# Mutational analysis of an antibody Fv against an archaeal polymerase beta nucleotidyltransferase domain-containing protein

Target sequence: MVEIKTIKKDFLFLSLRDDILAILLYGSVAKGEETQRSDIDICIISPSCKDKLGLLNEIYRKLDVFSKKYDVRFFEELPLYIQINIIENNQIIYAKDVYELYEYFYYFRKLWEDQAMRQKVTPAEMAEILG

Starting Fv, with heavy (HC) and light (LC) chains each numbered sequentially: VH: QVQLVQSGAEVKKPGASVKVSCKASGYTFTNDLVHWVRQAPGQGLEWVGWIYFKFGLTFYAQKFRGRVTMTRDTSISTAYMELSRLRSDDTAVYYCARDEGESEFESLAYWGRGTLVTVSS VL: QAVLTQPPSVSGAPGQRVTISCTGSSSNLRADDEVHWYQQLPGTAPKLLIYGNNKRPSGVPDRFSGSKSGTSASLAITGLQAEDEADYYCQSFSWQTLKSVFGGGTQLTVL

The two are predicted to dock like this:
Amino acid sequence: MVEIKTIKKDFLFLSLRDDILAILLYGSVAKGEETQRSDIDICIISPSCKDKLGLLNEIYRKLDVFSKKYDVRFFEELPLYIQINIIENNQIIYAKDVYELYEYFYYFRKLWEDQAMRQKVTPAEMAEILG
Amino acid sequence: QVQLVQSGAEVKKPGASVKVSCKASGYTFTNDLVHWVRQAPGQGLEWVGWIYFKFGLTFYAQKFRGRVTMTRDTSISTAYMELSRLRSDDTAVYYCARDEGESEFESLAYWGRGTLVTVSS
Amino acid sequence: QAVLTQPPSVSGAPGQRVTISCTGSSSNLRADDEVHWYQQLPGTAPKLLIYGNNKRPSGVPDRFSGSKSGTSASLAITGLQAEDEADYYCQSFSWQTLKSVFGGGTQLTVL
Repeated sequence: MVEIKTIKKDFLFLSLRDDILAILLYGSVAKGEETQRSDIDICIISPSCKDKLGLLNEIYRKLDVFSKKYDVRFFEELPLYIQINIIENNQIIYAKDVYELYEYFYYFRKLWEDQAMRQKVTPAEMAEILG
Repeated sequence: QVQLVQSGAEVKKPGASVKVSCKASGYTFTNDLVHWVRQAPGQGLEWVGWIYFKFGLTFYAQKFRGRVTMTRDTSISTAYMELSRLRSDDTAVYYCARDEGESEFESLAYWGRGTLVTVSS
Repeated sequence: QAVLTQPPSVSGAPGQRVTISCTGSSSNLRADDEVHWYQQLPGTAPKLLIYGNNKRPSGVPDRFSGSKSGTSASLAITGLQAEDEADYYCQSFSWQTLKSVFGGGTQLTVL
């Protein structure tokens, strides 16, 4: 079992950067449902990072992500439905400012609510779409 | 047996610099945070800063920024602390200490015996 | 530089229970931060006594215990013994500021 403090230490070098809003643990490990074969799903929230590929390369250079079973994703590159799932089921590894993080989450919750309202269709409208 | 072996006592004049070493013995520094903590005679413990040994990343207490430099040599598993522009109130025992194994960087599980630095004219 | 607040001294008779407090503020000891305790015998380096608020390293007797509530922590020593006469320090690491901070220290005297 991987302890959250081990993950905090592995990613400490990112906490020194100015452009990391948060680092989250999500997926089966965050829910306590992991197996020995489970990946450790890590989400980096970094809206001000202009070079996410460069950042990912730095992470791979500094951490043996494969032997530690880390699966690293950037929040801003994920589809909204995955973003919402992460918002609802996570543990915080690092947050620059927890208040700012929760305001950032709220923005995506509002987007999701607005998208859900626009995707609501009547039976007649659904029949027309499927045609 | 894990030990942190520190360099010997030093006597310096005001305005000089001192460099203290901390070598891991029976153990090799890897992803450790190596902290430096000082204790003036009859006084409490004062945190100076840490170095993340694997990457050489440093963080210093505000009081020491501009005067302290922490480095390491991965080939000999040794951390260093250099303090410049020494004053008489820098007289203290300087300890190195490392975190508790790979999952804990907040507590200081292993301590060196300390290095007395005396600053006198 | 901020320090955690500890009483300068405490005392107790052999066999008694003593407690040592460690109090911070929301800026230097947050509710989610953990407190660690060190024993320093005269002329020696500090020794880790309690970590993670209430966990004992191997070899530390169970008469030493720790607790934390909000921004305040406590070290308790039951069955006080003469060899417990030492200085005791609390310490915390702030995940938000990446700084470590020590308490001012408490001199324990066994009467």

All structures and binding effects are predicted, not measured, and may be mistaken.

## Design 1: HC Asp32 to Tyr, HC Phe105 to Glu

Tyrosine replaces HC Asp32, which grazes target Lys9, and glutamate replaces HC Phe105, which lies against target Lys8 and Lys9. The design ranks far lower than the starting Fv, which remains the baseline. It has no reliable predicted placement on the target. Losing a ring that covers the lysines' hydrocarbon stems may be responsible, but neither mutation is tested alone.

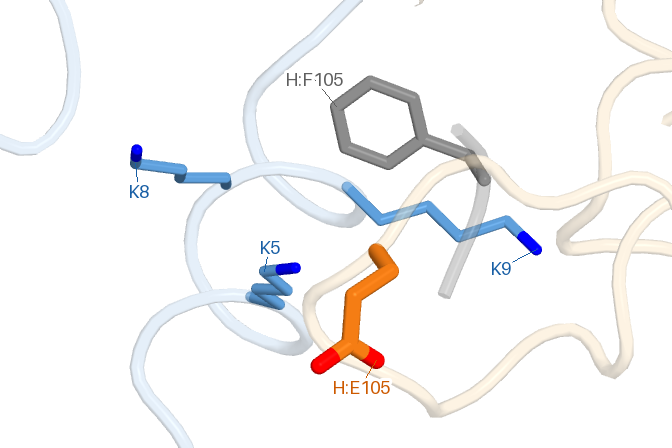
HC Phe105 (gray) to Glu (orange), overlaid on the earlier pose, with target Lys5, Lys8 and Lys9 (blue). Here and below, any dashes link polar atoms that lie close in one sampled model; the description keeps to bonds found in a majority of the models.

## Design 2: HC Ser103 to Thr, HC Phe105 to Tyr

HC Ser103, in marginal contact with target Glu3, Lys5 and Thr6, gains a methyl group, and HC Phe105, against Lys8 and Lys9, gains a hydroxyl. This is a better predicted binder and becomes the baseline.

The HC Tyr105 backbone hydrogen-bonds to target Lys5, which HC Thr103 only brushes. HC Tyr52 trades its hydrogen bond to target Lys9 for packing, and HC Phe59 meets target Leu16. Meanwhile, HC Leu33 leaves target Leu12, HC Glu104 loses its salt bridge to target Lys5, and HC Lys54 nears the like-charged target Lys68. The gain may reflect this overall resettling.

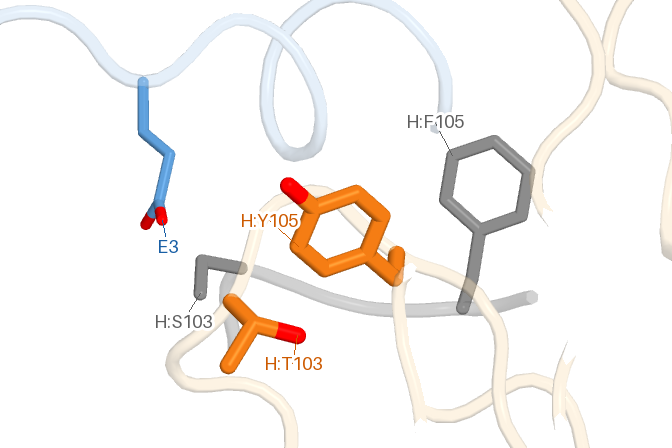
HC Phe105 to Tyr and Ser103 to Thr near target Glu3, with the old binder overlaid on the new pose.

## Design 3: HC Glu102 to Tyr

HC Glu102, which just reaches target Glu3, becomes aromatic. The design ranks lower than the baseline. Tyrosine makes the same faint contact, so the contacts do not explain the drop, although less negative charge may be unfavorable near a lysine-rich surface.

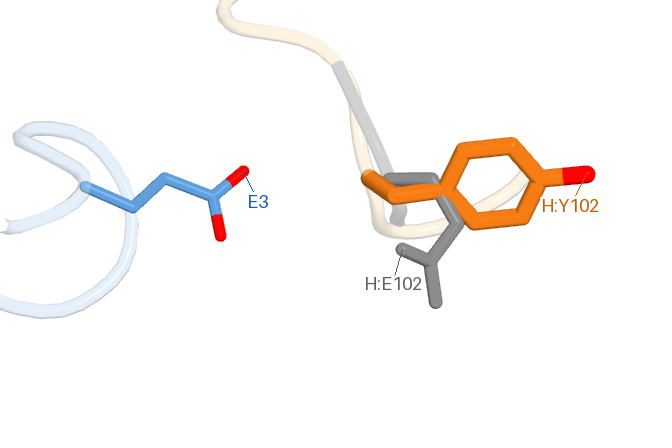
HC Glu102 to Tyr, with target Glu3.

## Design 4: HC Asn31 to Trp, HC Trp50 to Ile, HC Gly101 to His, LC Gln96 to Leu

In the baseline, the HC Asn31 backbone hydrogen-bonds to target Lys9, and HC Trp50 rests on target Leu12. HC Gly101 skims target Lys5, and LC Gln96 skims target Tyr94 through Val98. The mutant is a much poorer predicted binder, with no dependable docking geometry. Reduced cover of Leu12 and crowding by the new rings are both possible causes.

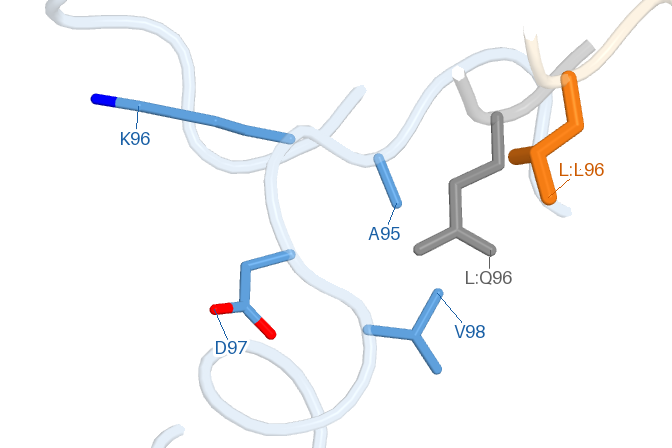
LC Gln96 to Leu, with target Ala95 through Val98.

## Design 5: HC Glu106 to Tyr

Tyrosine replaces HC Glu106, which forms a salt bridge with target Lys5. This single mutation ranks far lower, and the complex is no longer predicted with confidence. A neutral ring cannot pair with the lysine's charge, suggesting that the bridge is an important anchor.

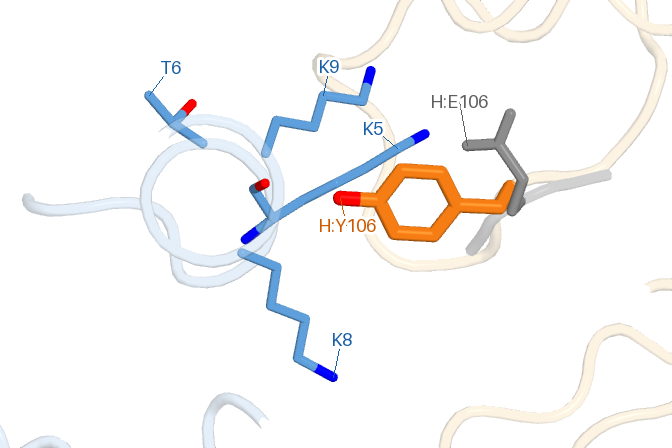
HC Glu106 to Tyr, overlaid on the earlier pose, with target Lys5, Thr6, Lys8 and Lys9.

## Design 6: HC Glu104 to Val

HC Glu104, only lightly touching target Lys5 in the baseline, becomes valine. The result is a far poorer predicted binder whose position on the target is uncertain. So slight a contact does not explain this. The glutamate may attract Lys5 from a distance, or branched valine may distort the loop.

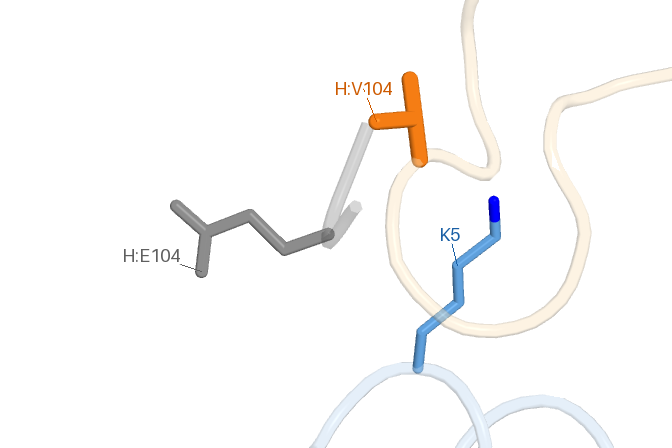
HC Glu104 to Val, overlaid on the earlier pose, with target Lys5.

## Design 7: HC Asn31 to Asp

HC Asn31, whose backbone hydrogen-bonds to target Lys9, exchanges its amide for a carboxylate. The design ranks higher and is adopted as the baseline. Aspartate keeps the same bond, so the likely benefit is added negative charge near the lysine with almost no change in shape.

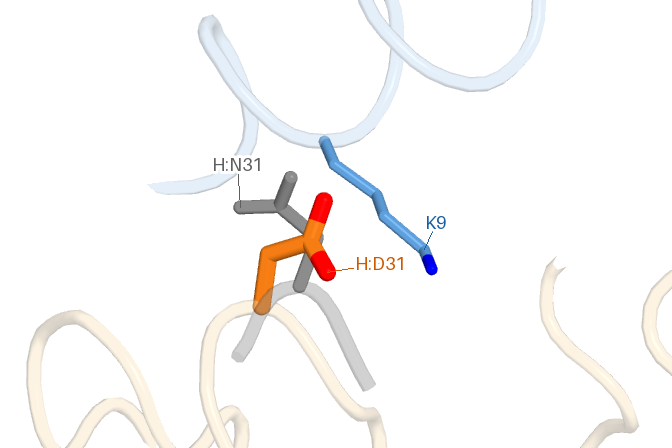
HC Asn31 to Asp, with target Lys9.

## Design 8: HC Leu57 to Phe

Phenylalanine replaces HC Leu57, which nestles among target Leu12, Phe13 and Leu16. This is a poorer predicted binder. The ring keeps Phe13 and reaches target Lys62 but leaves both leucines, and HC Tyr52 also loses Leu12. New hydrogen bonds from HC Asp31 to target Thr6 and from HC Tyr52 to target Asp10 apparently cannot offset the poorer hydrophobic fit.

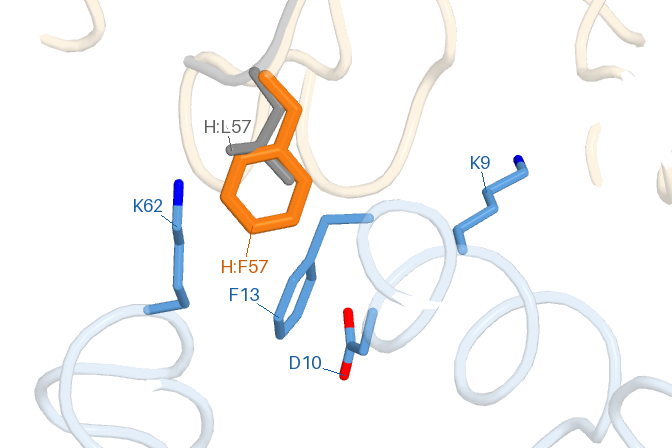
HC Leu57 to Phe near target Lys9, Asp10, Phe13 and Lys62, with the old binder overlaid on the new pose.

## Design 9: HC Thr103 to Trp

HC Thr103, whose backbone hydrogen-bonds to target Lys5 in the current baseline, becomes tryptophan. The design ranks about the same, and threonine is retained. The bond persists, probably because it depends little on the side chain.

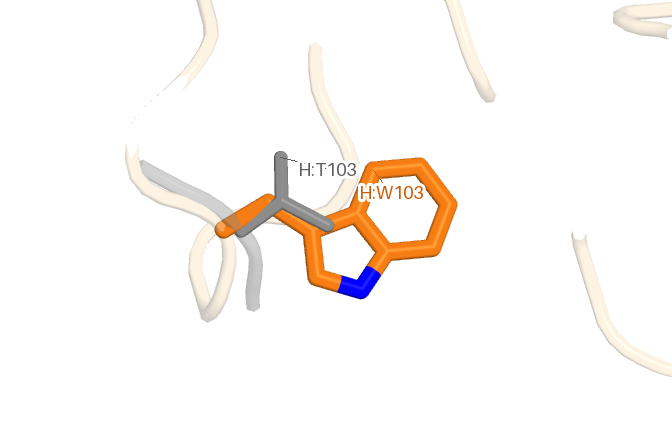
HC Thr103 to Trp, with no target residue close enough to draw.

## Design 10: HC Gly101 to Asp, LC Phe93 to Tyr, LC Gln96 to Asn, LC Leu98 to His

HC Gly101 and LC Phe93 make no consistent target contact, LC Gln96 skims target Tyr94 through Val98, and LC Leu98 leans on target Leu12. The combination is a better predicted binder, and all four mutations enter the baseline.

LC Asn96 sits against target Ala95 and hydrogen-bonds to its backbone. LC His98 bonds to the backbone of target Ser15 and contacts Ser15, Leu16 and Tyr94. HC Trp50 gains target Leu16, and a backbone bond to target Lys5 passes from HC Thr103 to HC Glu100. The new LC bonds plausibly help by engaging exposed backbone groups, although the charge of HC Asp101 could also contribute. Neither it nor LC Tyr93 steadily touches the target.

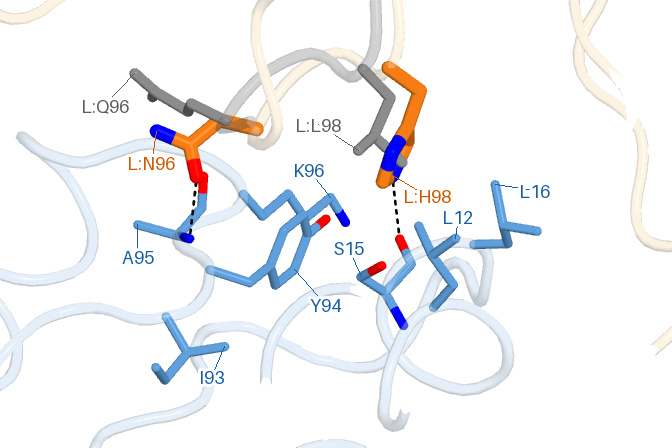
LC Leu98 to His and Gln96 to Asn, with target Leu12, Ser15, Leu16, Tyr94 and Ala95.

## Design 11: HC Asp31 to Glu, HC Tyr52 to Val, HC Leu57 to Lys, HC Asp99 to Tyr

Before mutation, the HC Asp31 backbone bonds to target Lys9, and HC Tyr52 covers target Lys9 and Leu12. HC Leu57 contacts target Leu12, Phe13 and Leu16, while HC Asp99 forms a salt bridge with target Lys5. The design ranks far lower and cannot be placed reliably. Putting a charge on the hydrophobic patch, removing a ring and breaking an ion pair could each be costly.

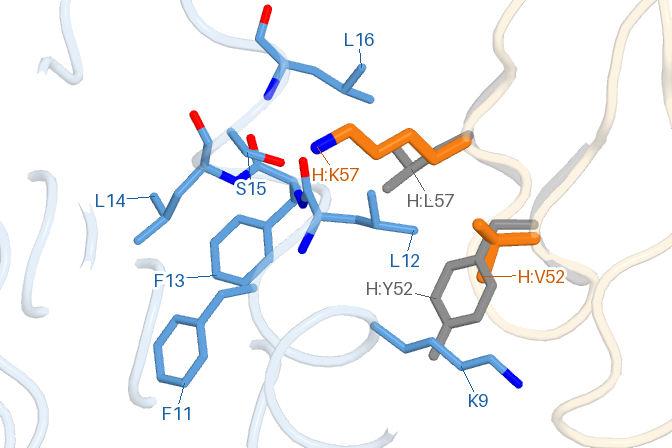
HC Leu57 to Lys and Tyr52 to Val, overlaid on the earlier pose, with target Lys9, Leu12, Phe13 and Leu16.

## Design 12: HC Asp31 to Asn, HC Thr103 to Asp, HC Tyr105 to Phe, LC His98 to Leu

The backbones of HC Asp31 and Tyr105 bond to target Lys9 and Lys5, respectively. HC Thr103 grazes Lys5, and LC His98 engages target Ser15, Leu16 and Tyr94. A poorer predicted binder results. Both HC backbone bonds survive, and HC Asp99 gains a salt bridge to target Lys9. However, LC Leu98 lacks the Ser15 hydrogen bond and the Tyr94 contact, and HC Trp50 loses target Leu16. These losses may add to the cost of reversing design 7.

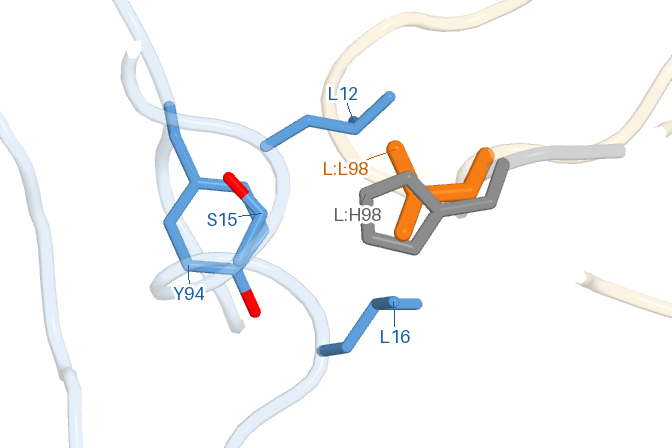
LC His98 to Leu, with target Leu12, Ser15, Leu16 and Tyr94.

## Design 13: LC Trp95 to Gln

Glutamine replaces LC Trp95, which spans target Lys5, Lys8, Lys9 and Leu12. The design ranks far below the baseline, with no well-defined binding mode. The broad indole probably covers the lysine stems and leucine in a way that a smaller, polar side chain cannot.

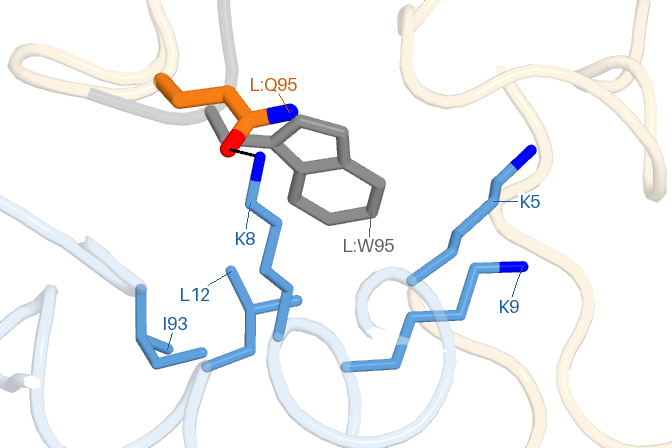
LC Trp95 to Gln, with target Lys5, Lys8, Lys9, Leu12 and Ile93.

## Design 14: HC Asp31 to Asn, HC Phe53 to His, HC Asp99 to Asn, LC Tyr93 to Phe

HC Asp31 bonds through its backbone to target Lys9, and HC Asp99 pairs with target Lys5. HC Phe53 and LC Tyr93 have no persistent target contact. The mutant is a much poorer predicted binder.

HC Asn31 keeps its bond and lies against Lys9, but HC Asn99 disengages. HC Leu57 loses target Leu12, and HC Phe59 loses target Leu16. Neutralizing two aspartates is a likely cause, even though HC Glu104 and LC Glu34 form new salt bridges to Lys5. The other mutations cannot be excluded.

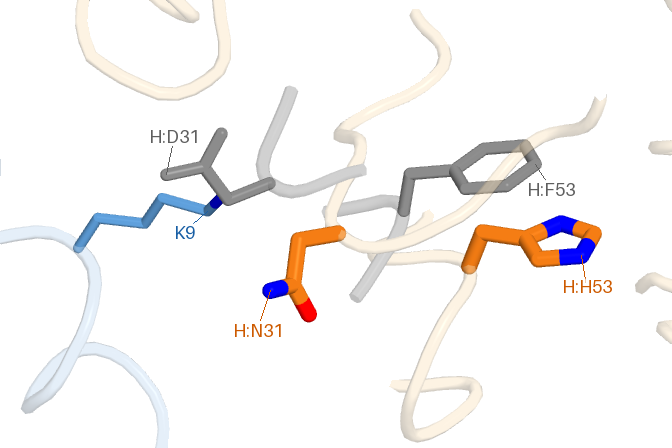
HC Asp31 to Asn and Phe53 to His, with target Lys9.

## Design 15: LC Asn96 to His

LC Asn96, which contacts target Ala95 and bonds to its backbone, becomes histidine. The ranking is essentially unchanged, so asparagine stays. Histidine preserves the hydrogen bond while resting on target Tyr94, suggesting that either polar side chain can serve.

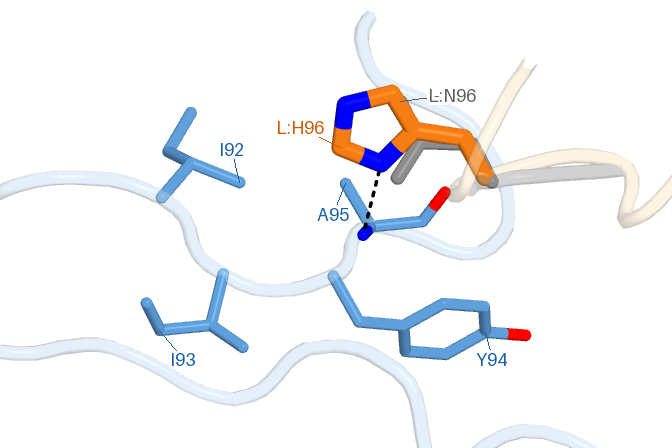
LC Asn96 to His, with target Ile92 through Ala95.

## Design 16: HC Trp50 to Leu, HC Leu57 to Met, LC Trp95 to Gln, LC His98 to Phe

HC Trp50 and Leu57 share target Leu12 and Leu16, with HC Leu57 also touching target Phe13. LC Trp95 covers target Lys5, Lys8, Lys9 and Leu12, and LC His98 engages target Ser15, Leu16 and Tyr94. The design ranks far lower and yields no trustworthy complex. LC Trp95 to Gln causes a large drop alone, so little can be inferred about the other mutations.

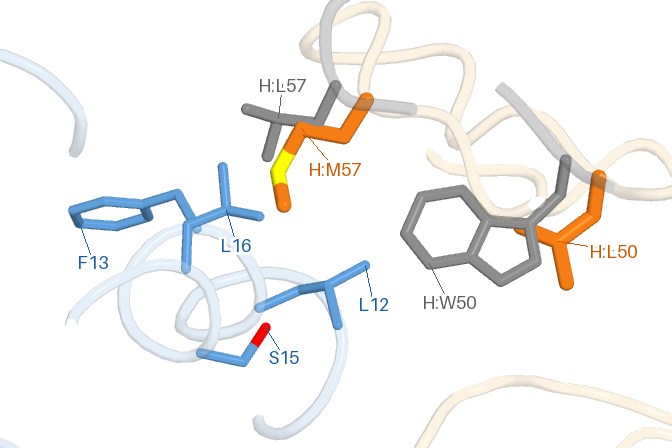
HC Leu57 to Met and Trp50 to Leu, with target Leu12, Phe13, Ser15 and Leu16.

## Design 17: HC Phe55 to Ala, LC His98 to Leu

HC Phe55 lies against target Lys62 and Leu63, while LC His98 bonds to target Ser15 and contacts Leu16 and Tyr94. The pair of mutations gives a poorer predicted binder. HC Ala55 makes no stable contact. LC Leu98 still touches Ser15 and Leu16 but loses the hydrogen bond and Tyr94, and HC Trp50 again leaves target Leu16. Either mutation could explain the decline.

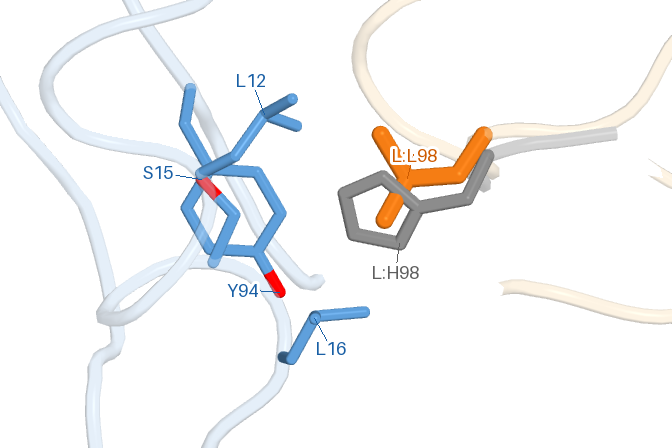
LC His98 to Leu beside target Leu12, Ser15, Leu16 and Tyr94.

## Final design and target preferences

Design 10 is the best overall and ranks far higher than the starting Fv, with a confidently predicted interface. Its HC carries Asn31 to Asp, Gly101 to Asp, Ser103 to Thr and Phe105 to Tyr. Its LC carries Phe93 to Tyr, Gln96 to Asn and Leu98 to His.

Final sequence: VH: QVQLVQSGAEVKKPGASVKVSCKASGYTFTDDLVHWVRQAPGQGLEWVGWIYFKFGLTFYAQKFRGRVTMTRDTSISTAYMELSRLRSDDTAVYYCARDEDETEYESLAYWGRGTLVTVSS VL: QAVLTQPPSVSGAPGQRVTISCTGSSSNLRADDEVHWYQQLPGTAPKLLIYGNNKRPSGVPDRFSGSKSGTSASLAITGLQAEDEADYYCQSYSWNTHKSVFGGGTQLTVL

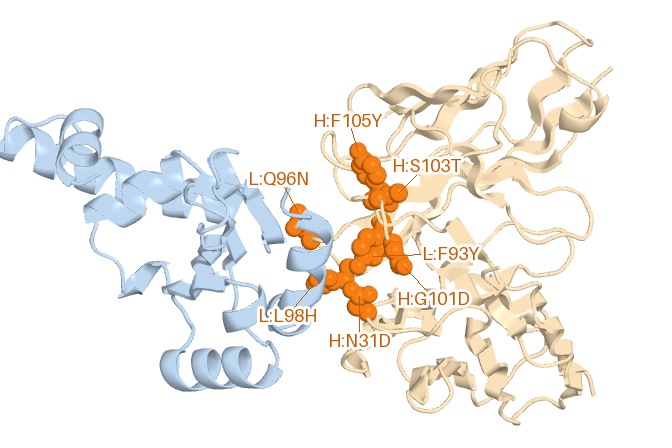
The final complex, with the target pale blue, the binder pale orange and mutated side chains as orange spheres.

The predictions favor acidic residues around the target's helical lysines. HC Asp99 and Glu106 form salt bridges with target Lys5, supported by backbone bonds from HC Glu100 and Tyr105, while HC Asp31 sits beside target Lys9.

They also favor aromatic and aliphatic cover along that helix: LC Trp95 and HC Tyr52 over target Lys9 and Leu12, and HC Trp50, Leu57 and Phe59 around the patch of target Leu12, Phe13 and Leu16. HC Phe55 extends this cover to target Lys62 and Leu63. Hydrogen-bonding side chains appear to suit the target backbone at Ala95 (Asn or His at LC position 96) and Ser15 (LC His98).

The changes to avoid, according to these predictions, are enlarging HC Leu57 to Phe, replacing LC Trp95 with a smaller polar residue, and removing acids from the HC loop facing target Lys5, even those that hardly contact it.